Interviewer: What is the target, and where does the binder sit on it?

Designer: It is the putative lipoprotein MIP_01412 from Mycobacteriaceae. The binder, a nanobody, is modelled against a surface formed mostly by strands and their adjoining loops. Every structure and every effect on binding here is computed, not measured.

Interviewer: The target sequence is: MRNRTVAAGAVLTAALLGACTSHPPTHISSTASVTVNGHDRTFHIVKCGQVQWTRMIDIGSEFSGAKVVVDENAQPATTQSVRIRNVGGFSGMYSQGGDGNADMSMTGDKFTVSGTANGYQTDKPSEPAAATFKIVVTC

The starting nanobody is: QVQLQESGGGLVQPGGSLRLSCAASGSIDGDNIVGWYRQAPGKQREPVAISPSDGITHYAEPVKGRFTISRDNAQNKVYLQMNSLKPEDTAVYYCWLFLWDTFKTSWGQGTQVTVSS

Backbone model:
Amino acid sequence: MRNRTVAAGAVLTAALLGACTSHPPTHISSTASVTVNGHDRTFHIVKCGQVQWTRMIDIGSEFSGAKVVVDENAQPATTQSVRIRNVGGFSGMYSQGGDGNADMSMTGDKFTVSGTANGYQTDKPSEPAAATFKIVVTC
Amino acid sequence: QVQLQESGGGLVQPGGSLRLSCAASGSIDGDNIVGWYRQAPGKQREPVAISPSDGITHYAEPVKGRFTISRDNAQNKVYLQMNSLKPEDTAVYYCWLFLWDTFKTSWGQGTQVTVSS
Repeated sequence: MRNRTVAAGAVLTAALLGACTSHPPTHISSTASVTVNGHDRTFHIVKCGQVQWTRMIDIGSEFSGAKVVVDENAQPATTQSVRIRNVGGFSGMYSQGGDGNADMSMTGDKFTVSGTANGYQTDKPSEPAAATFKIVVTC
Repeated sequence: QVQLQESGGGLVQPGGSLRLSCAASGSIDGDNIVGWYRQAPGKQREPVAISPSDGITHYAEPVKGRFTISRDNAQNKVYLQMNSLKPEDTAVYYCWLFLWDTFKTSWGQGTQVTVSS
């Protein structure tokens, strides 16, 4: 049971079936691996949502984690942005069209995103830094 | 839940311009994504412009170079400047907001844009 989000005219009345449970975005127990400059972290809080062709993935918390936005309508699907917050001592971002890169592949609901981001070391926020990253997440 | 209300739609001739405005009932000065979607008759709603608060704006290919999304965070408004309009831009345009801190989306009611000779 729960409902919610009928985007204007977009959400179907899936209520025809069953009586429980929907969805829009579901928050399921899953894991994510975030590697920054070779430092691995595993996260057990993952939120995935989708609006039309845009996928939003939130890993971890406001204190440490990553946020990924994917354009699933592009062929191939492309990473619009990656933000890394305090992983491996690094915070920074990649945005499509900016410096860095983010190569993405997906199989079903598993996303692998890797590339480079620009930002700073968490304990030296005034000094520019770059990092490599790899994010593996199942929605 | 933040409420969104669009305005500025209307009838315009091909080659003309229109500026859509979207007023938000809550702050957009946080960590979020704002955007515009459109839905032409008989078609699926599609993204037009997606602008993260801390990233680069992305435009759908058919509107690139002609449309510009912008925002005024102090006034809680999002805009879509539409130049060089074509008949295929005819659609209902929807403002859209995603808030990372609540993981919630909001849609506006939509405003009609009609491009016709």

What holds them together?

Designer: With residues numbered sequentially along each chain, binder F98, W100 and F103 in CDR3 gather around target M56. Binder D31 forms salt bridges with target K67 and R83, while the framework covers target V51, Q52 and W53. Each round mutates the best nanobody so far, called the reference.

Interviewer: In what direction, if any, would G55L, I56L and F98Y move binding?

Designer: Sharply downward, by prediction. In the reference, binder G55 grazes target M93 and S95, binder I56 rests on target S95 and G97, and binder F98 meets target M56. The variant has no reliable placement. Added bulk may crowd the interface, but no single mutation can be blamed.

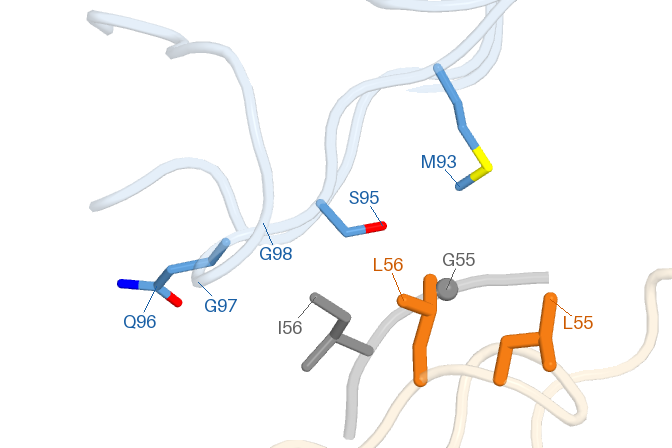
I56L and G55L are overlaid on the earlier pose near target M93, S95 and G97, with old side chains gray, new ones orange and target residues blue. The close-ups each come from a single predicted structure, whose polar contacts are dashed; the description keeps to bonds found in a majority of the models.

Interviewer: Does the variant with D31T and I56L bind less or more avidly than the reference?

Designer: Far less avidly, the prediction says, and its pose is uncertain. Threonine lacks the charge that pairs binder D31 with target K67 and R83. That is a plausible cost, although I56L is shared with the previous round and could also contribute.

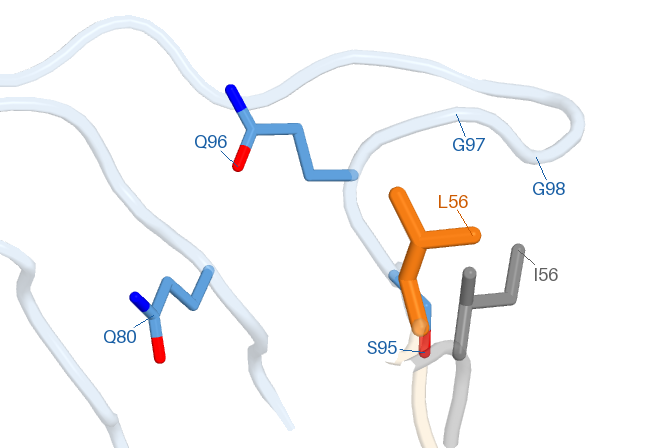
I56L is overlaid on the earlier pose beside target S95, Q96 and G97.

Interviewer: How do D54L and F103I alter recognition of the target?

Designer: Predicted recognition worsens greatly, and no convincing pose emerges. Leucine cannot keep binder D54's salt bridge with target R83. Isoleucine lacks the flat ring that binder F103 lays across target K47, C48, G49, M56 and D58. Either loss could matter.

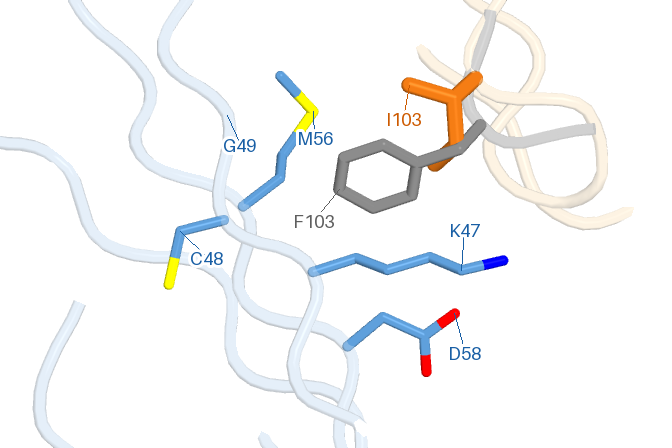
F103I is shown with target K47, C48, G49, M56 and D58.

Interviewer: Do D31E, I33V, G55E and F103Y make the association less stable?

Designer: No, modelled stability is about the same, but the pose is different. Binder Y103 now lies on target N118 and G119, and binder V33 on target Y120. Binder E31 only brushes target R83, and binder E55 has no steady partner. This says little about how the mutations suit the original site. The starting design remains the reference.

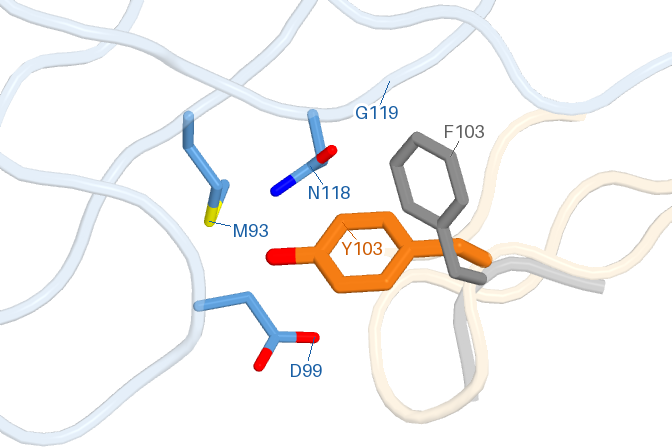
F103Y appears near target N118 and G119, with the old binder overlaid on the new pose.

Interviewer: Is I56S with F103D affinity-enhancing, affinity-reducing or neutral?

Designer: Strongly affinity-reducing, as computed, with no dependable pose. Serine shrinks the side chain that meets target S95 and G97. Aspartate replaces the binder's ring with a negative charge near target D58, so lost packing and repulsion are both possible.

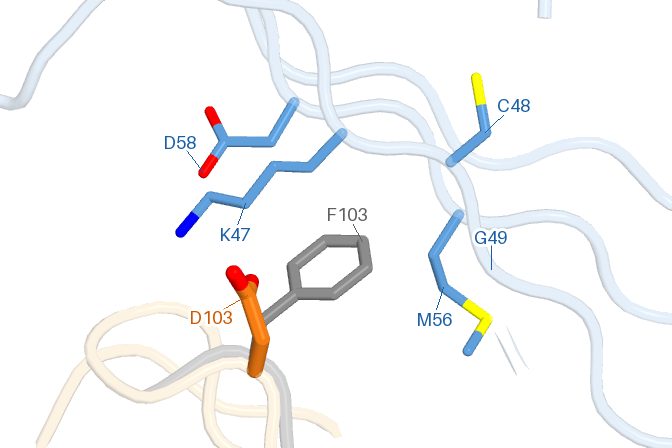
F103D is overlaid on the earlier pose near target K47, M56 and D58.

Interviewer: Do I50S and I56T reduce affinity?

Designer: No, they raise predicted affinity, and this becomes the reference. Both smaller, polar side chains make only light contact, binder S50 with target Q80 and binder T56 with target S95. The pose shifts, bringing binder I33 onto target V69 and binder P47 onto target N73. Binder D54 trades its salt bridge with target R83 for a hydrogen bond to target S95, while binder Y37 loses its hold on target V51 and T54. The benefit may come from this reseating.

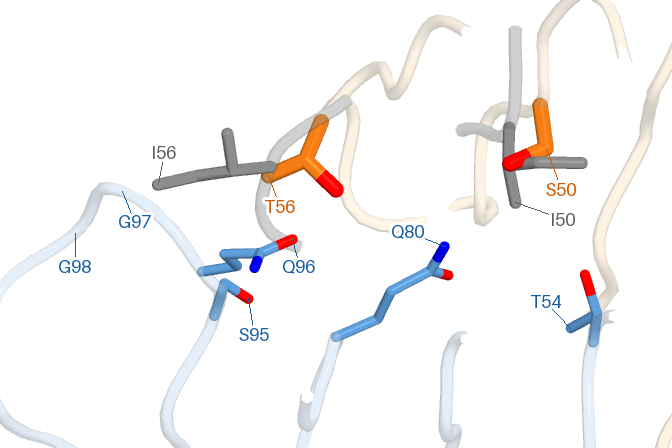
I56T and I50S are shown with target T54, Q80 and S95.

Interviewer: Which way, if any, would F98I, W100F and F103D move binding?

Designer: Steeply downward in the prediction, leaving the pose unresolved. All three original rings touch target M56, and binder W100 also spans target D58, K67 and V69. Removing two rings and shrinking the other probably dismantles that packing.

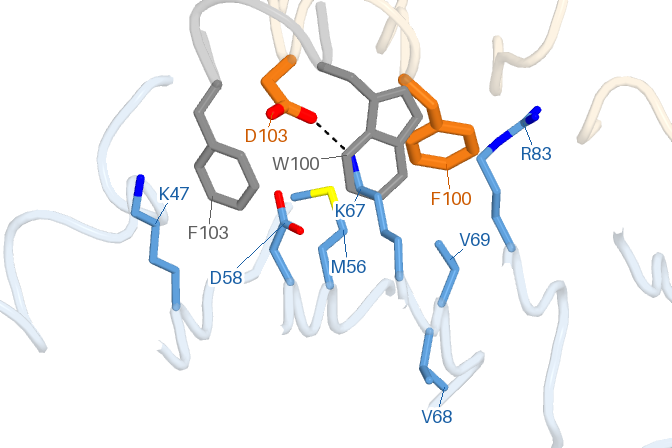
W100F and F103D are shown with target M56, D58, K67 and V69.

Interviewer: With G30S, D54G, H58R and Y59T, does the nanobody bind less or more avidly?

Designer: More avidly, as modelled, and all four carry forward. Binder H58 rests on target Q80, whereas the arginine lies against target W53 and forms a salt bridge with target D71. A long, positive side chain suits an aromatic ring beside an acid, making it a likely contributor, though it is not tested alone. Binder G54 gives up the hydrogen bond to target S95, binder T59 skims target W53, and binder S30 has no lasting contact. A shift in pose also brings binder A60 onto target W53.

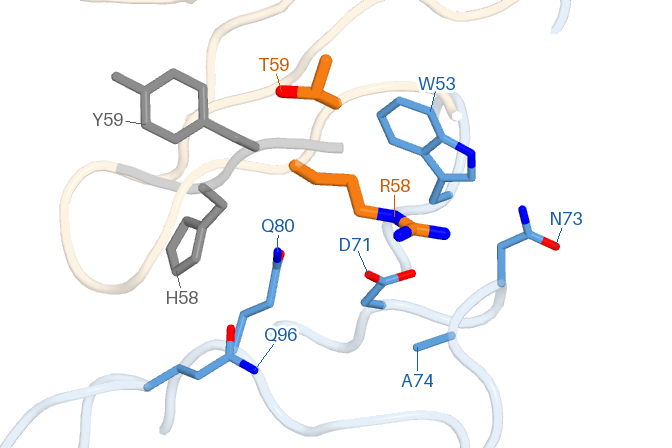
H58R and Y59T are shown with target W53, D71 and Q80.

Interviewer: What do R58K, F98W and F103E do to recognition?

Designer: Computed recognition becomes much worse, without a trustworthy pose. Lysine keeps the charge but loses arginine's flat end group, which may suit target W53 and D71. Tryptophan adds bulk by target M56, and glutamate would bring an acid near target D58. Their effects cannot be separated.

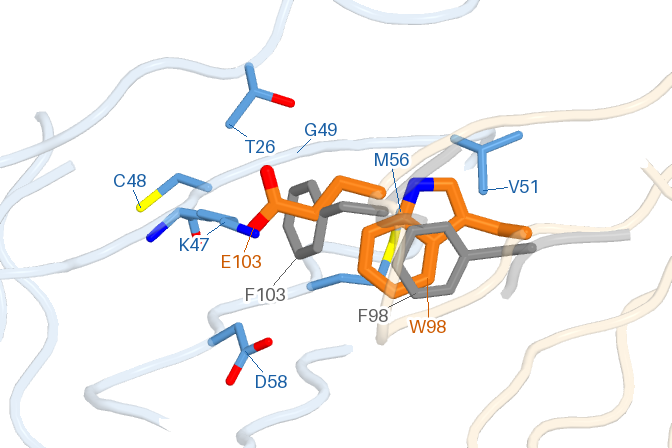
F103E and F98W are overlaid on the earlier pose near target K47, M56 and D58.

Interviewer: Do I33A, S50I, F103W and T105S destabilise the association?

Designer: Yes, it is predicted to be far less stable, and its geometry is uncertain. Alanine shortens binder I33, which reaches target M56 and V69. Larger side chains at binder positions 50 and 103 might fit poorly against target W53 and around target G49, respectively. Binder T105 has only a glancing contact with target V51 to lose.

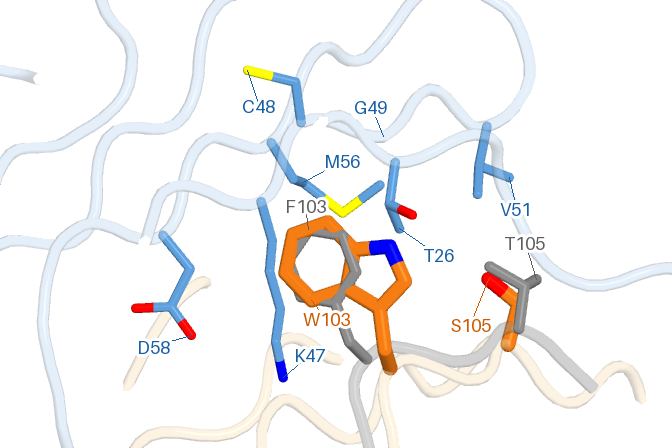
F103W and T105S are shown with target G49, V51 and M56.

Interviewer: How would you categorise N32S, I33A, R58L and W100M for affinity?

Designer: Heavily affinity-reducing, by prediction. In a shifted pose, binder L58 still touches target W53 and D71 but cannot form the salt bridge. Binder M100 keeps target M56 and K67 while losing target I57, D58 and V69. Binder A33 loses its packing, and position 32 has no steady contact either way. Weakening several patches together probably explains the drop.

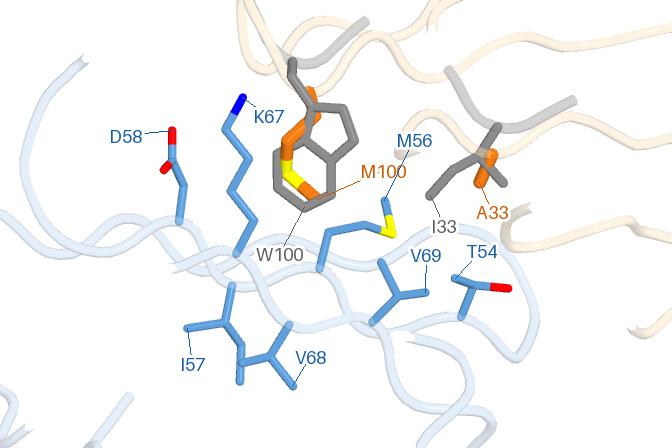
W100M and I33A are shown with target M56, K67 and V69.

Interviewer: Do S50T, T59Y and T105S lower affinity?

Designer: No, expected affinity rises, making this the reference. Binder T50 keeps serine's packing against target W53 and adds a hydrogen bond to it, perhaps because the extra methyl helps orient the hydroxyl. The restored binder Y59 and new S105 still only graze the target. As the pose adjusts, binder P52 meets target V69, binder D31 settles against target R83, and binder T56 hydrogen-bonds to the backbone of target Q96. The credit belongs to the whole set.

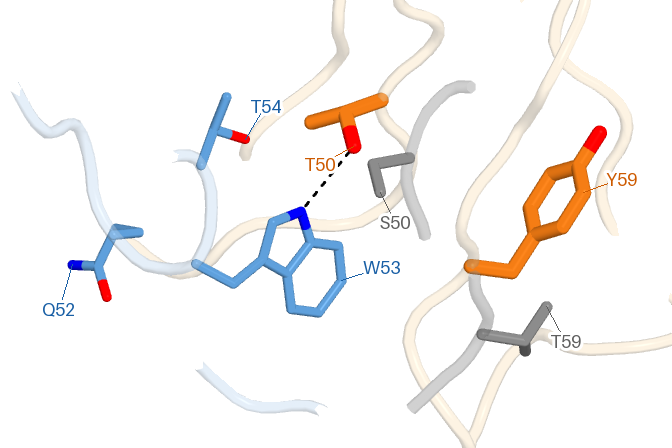
S50T and T59Y are shown with target Q52, W53 and T54.

Interviewer: In what direction, if any, do G54Y, Y59H, F98A and S105R take binding?

Designer: Far downward, as computed, despite new contacts. Binder Y54 meets target M93, and binder R105 hydrogen-bonds to target Q52, while binder H59 stays peripheral. But binder A98 touches target V51 instead of M56, and the shifted pose loses both binder D31's salt bridge to target K67 and binder T50's hydrogen bond to target W53. Those losses seem to outweigh the gains.

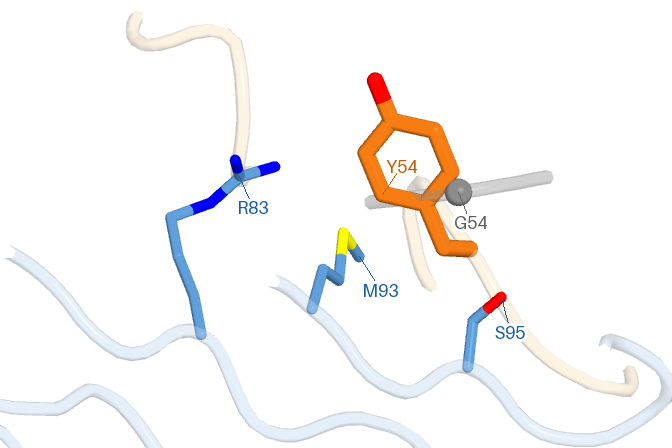
G54Y is shown with target R83, M93 and S95.

Interviewer: Is binding less or more avid with P52Q, R58L and F98Y?

Designer: Much less avid, the prediction suggests, with no settled pose. Glutamine replaces a rigid proline lying on target V69 and Q80, leucine removes the charge paired with target D71, and tyrosine adds a hydroxyl near target M56. R58L and F98Y each recur in poorly faring variants, but never alone.

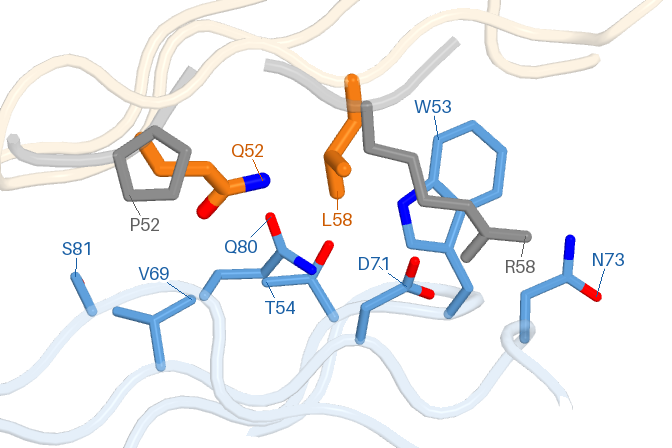
R58L and P52Q are shown with target W53, V69, D71 and Q80.

Interviewer: How do T56G and Y59F alter recognition?

Designer: Predicted recognition is essentially unchanged, so the reference stays. Binder position 56 swaps its hydrogen bond to target Q96 for one from its own backbone to target Q80, and binder P52 gains contact with target S81, which may compensate. Binder F59 brushes target W53 just as tyrosine does.

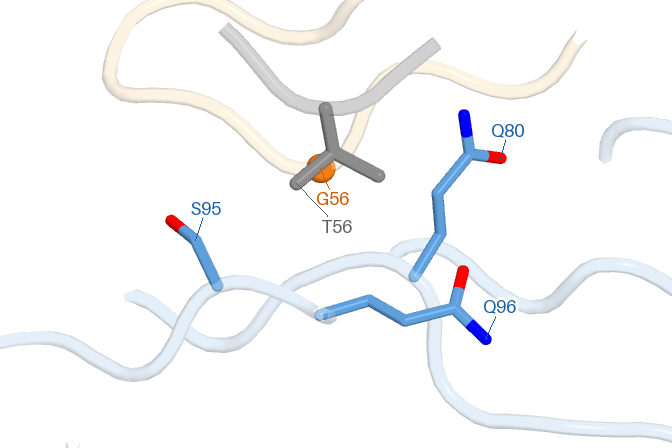
T56G is shown with target Q80, S95 and Q96.

Interviewer: Which design comes out best overall?

Designer: The one carrying G30S, I50T, D54G, I56T, H58R and T105S relative to the start. Its predicted binding is far better, and its interface is confidently modelled.

Its sequence is: QVQLQESGGGLVQPGGSLRLSCAASGSIDSDNIVGWYRQAPGKQREPVATSPSGGTTRYAEPVKGRFTISRDNAQNKVYLQMNSLKPEDTAVYYCWLFLWDTFKSSWGQGTQVTVSS

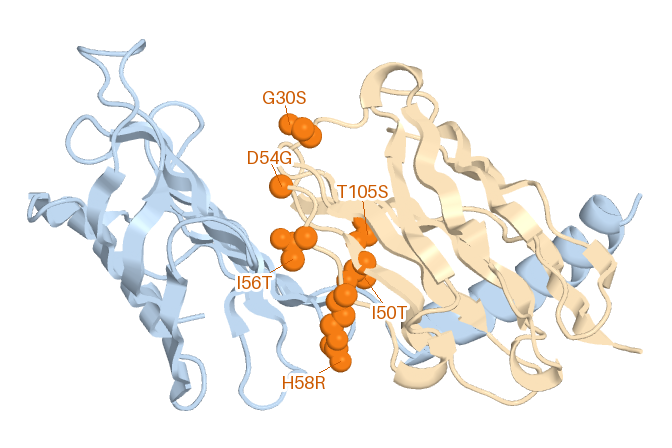
The final complex shows the target in pale blue and the binder in pale orange, with side chains that differ from the start as orange spheres.

Interviewer: What does this target want from a binder?

Designer: The predictions favor an aromatic cluster of binder F98, W100 and F103 around target M56, with binder I33 and P52 on target V69 and binder Y37, W96 and W107 on target V51. They favor matched charges, with binder D31 facing target K67 and R83, and binder R58 reaching target D71 alongside target W53. Small polar side chains appear to suit binder positions 50 and 56, though 56 also tolerates glycine.

They disfavor sets that shrink the aromatic cluster, put an acid at binder 103 near target D58, or remove the charge at binder 31 or 58. Because the mutations come in groups, each preference for a single position remains an inference.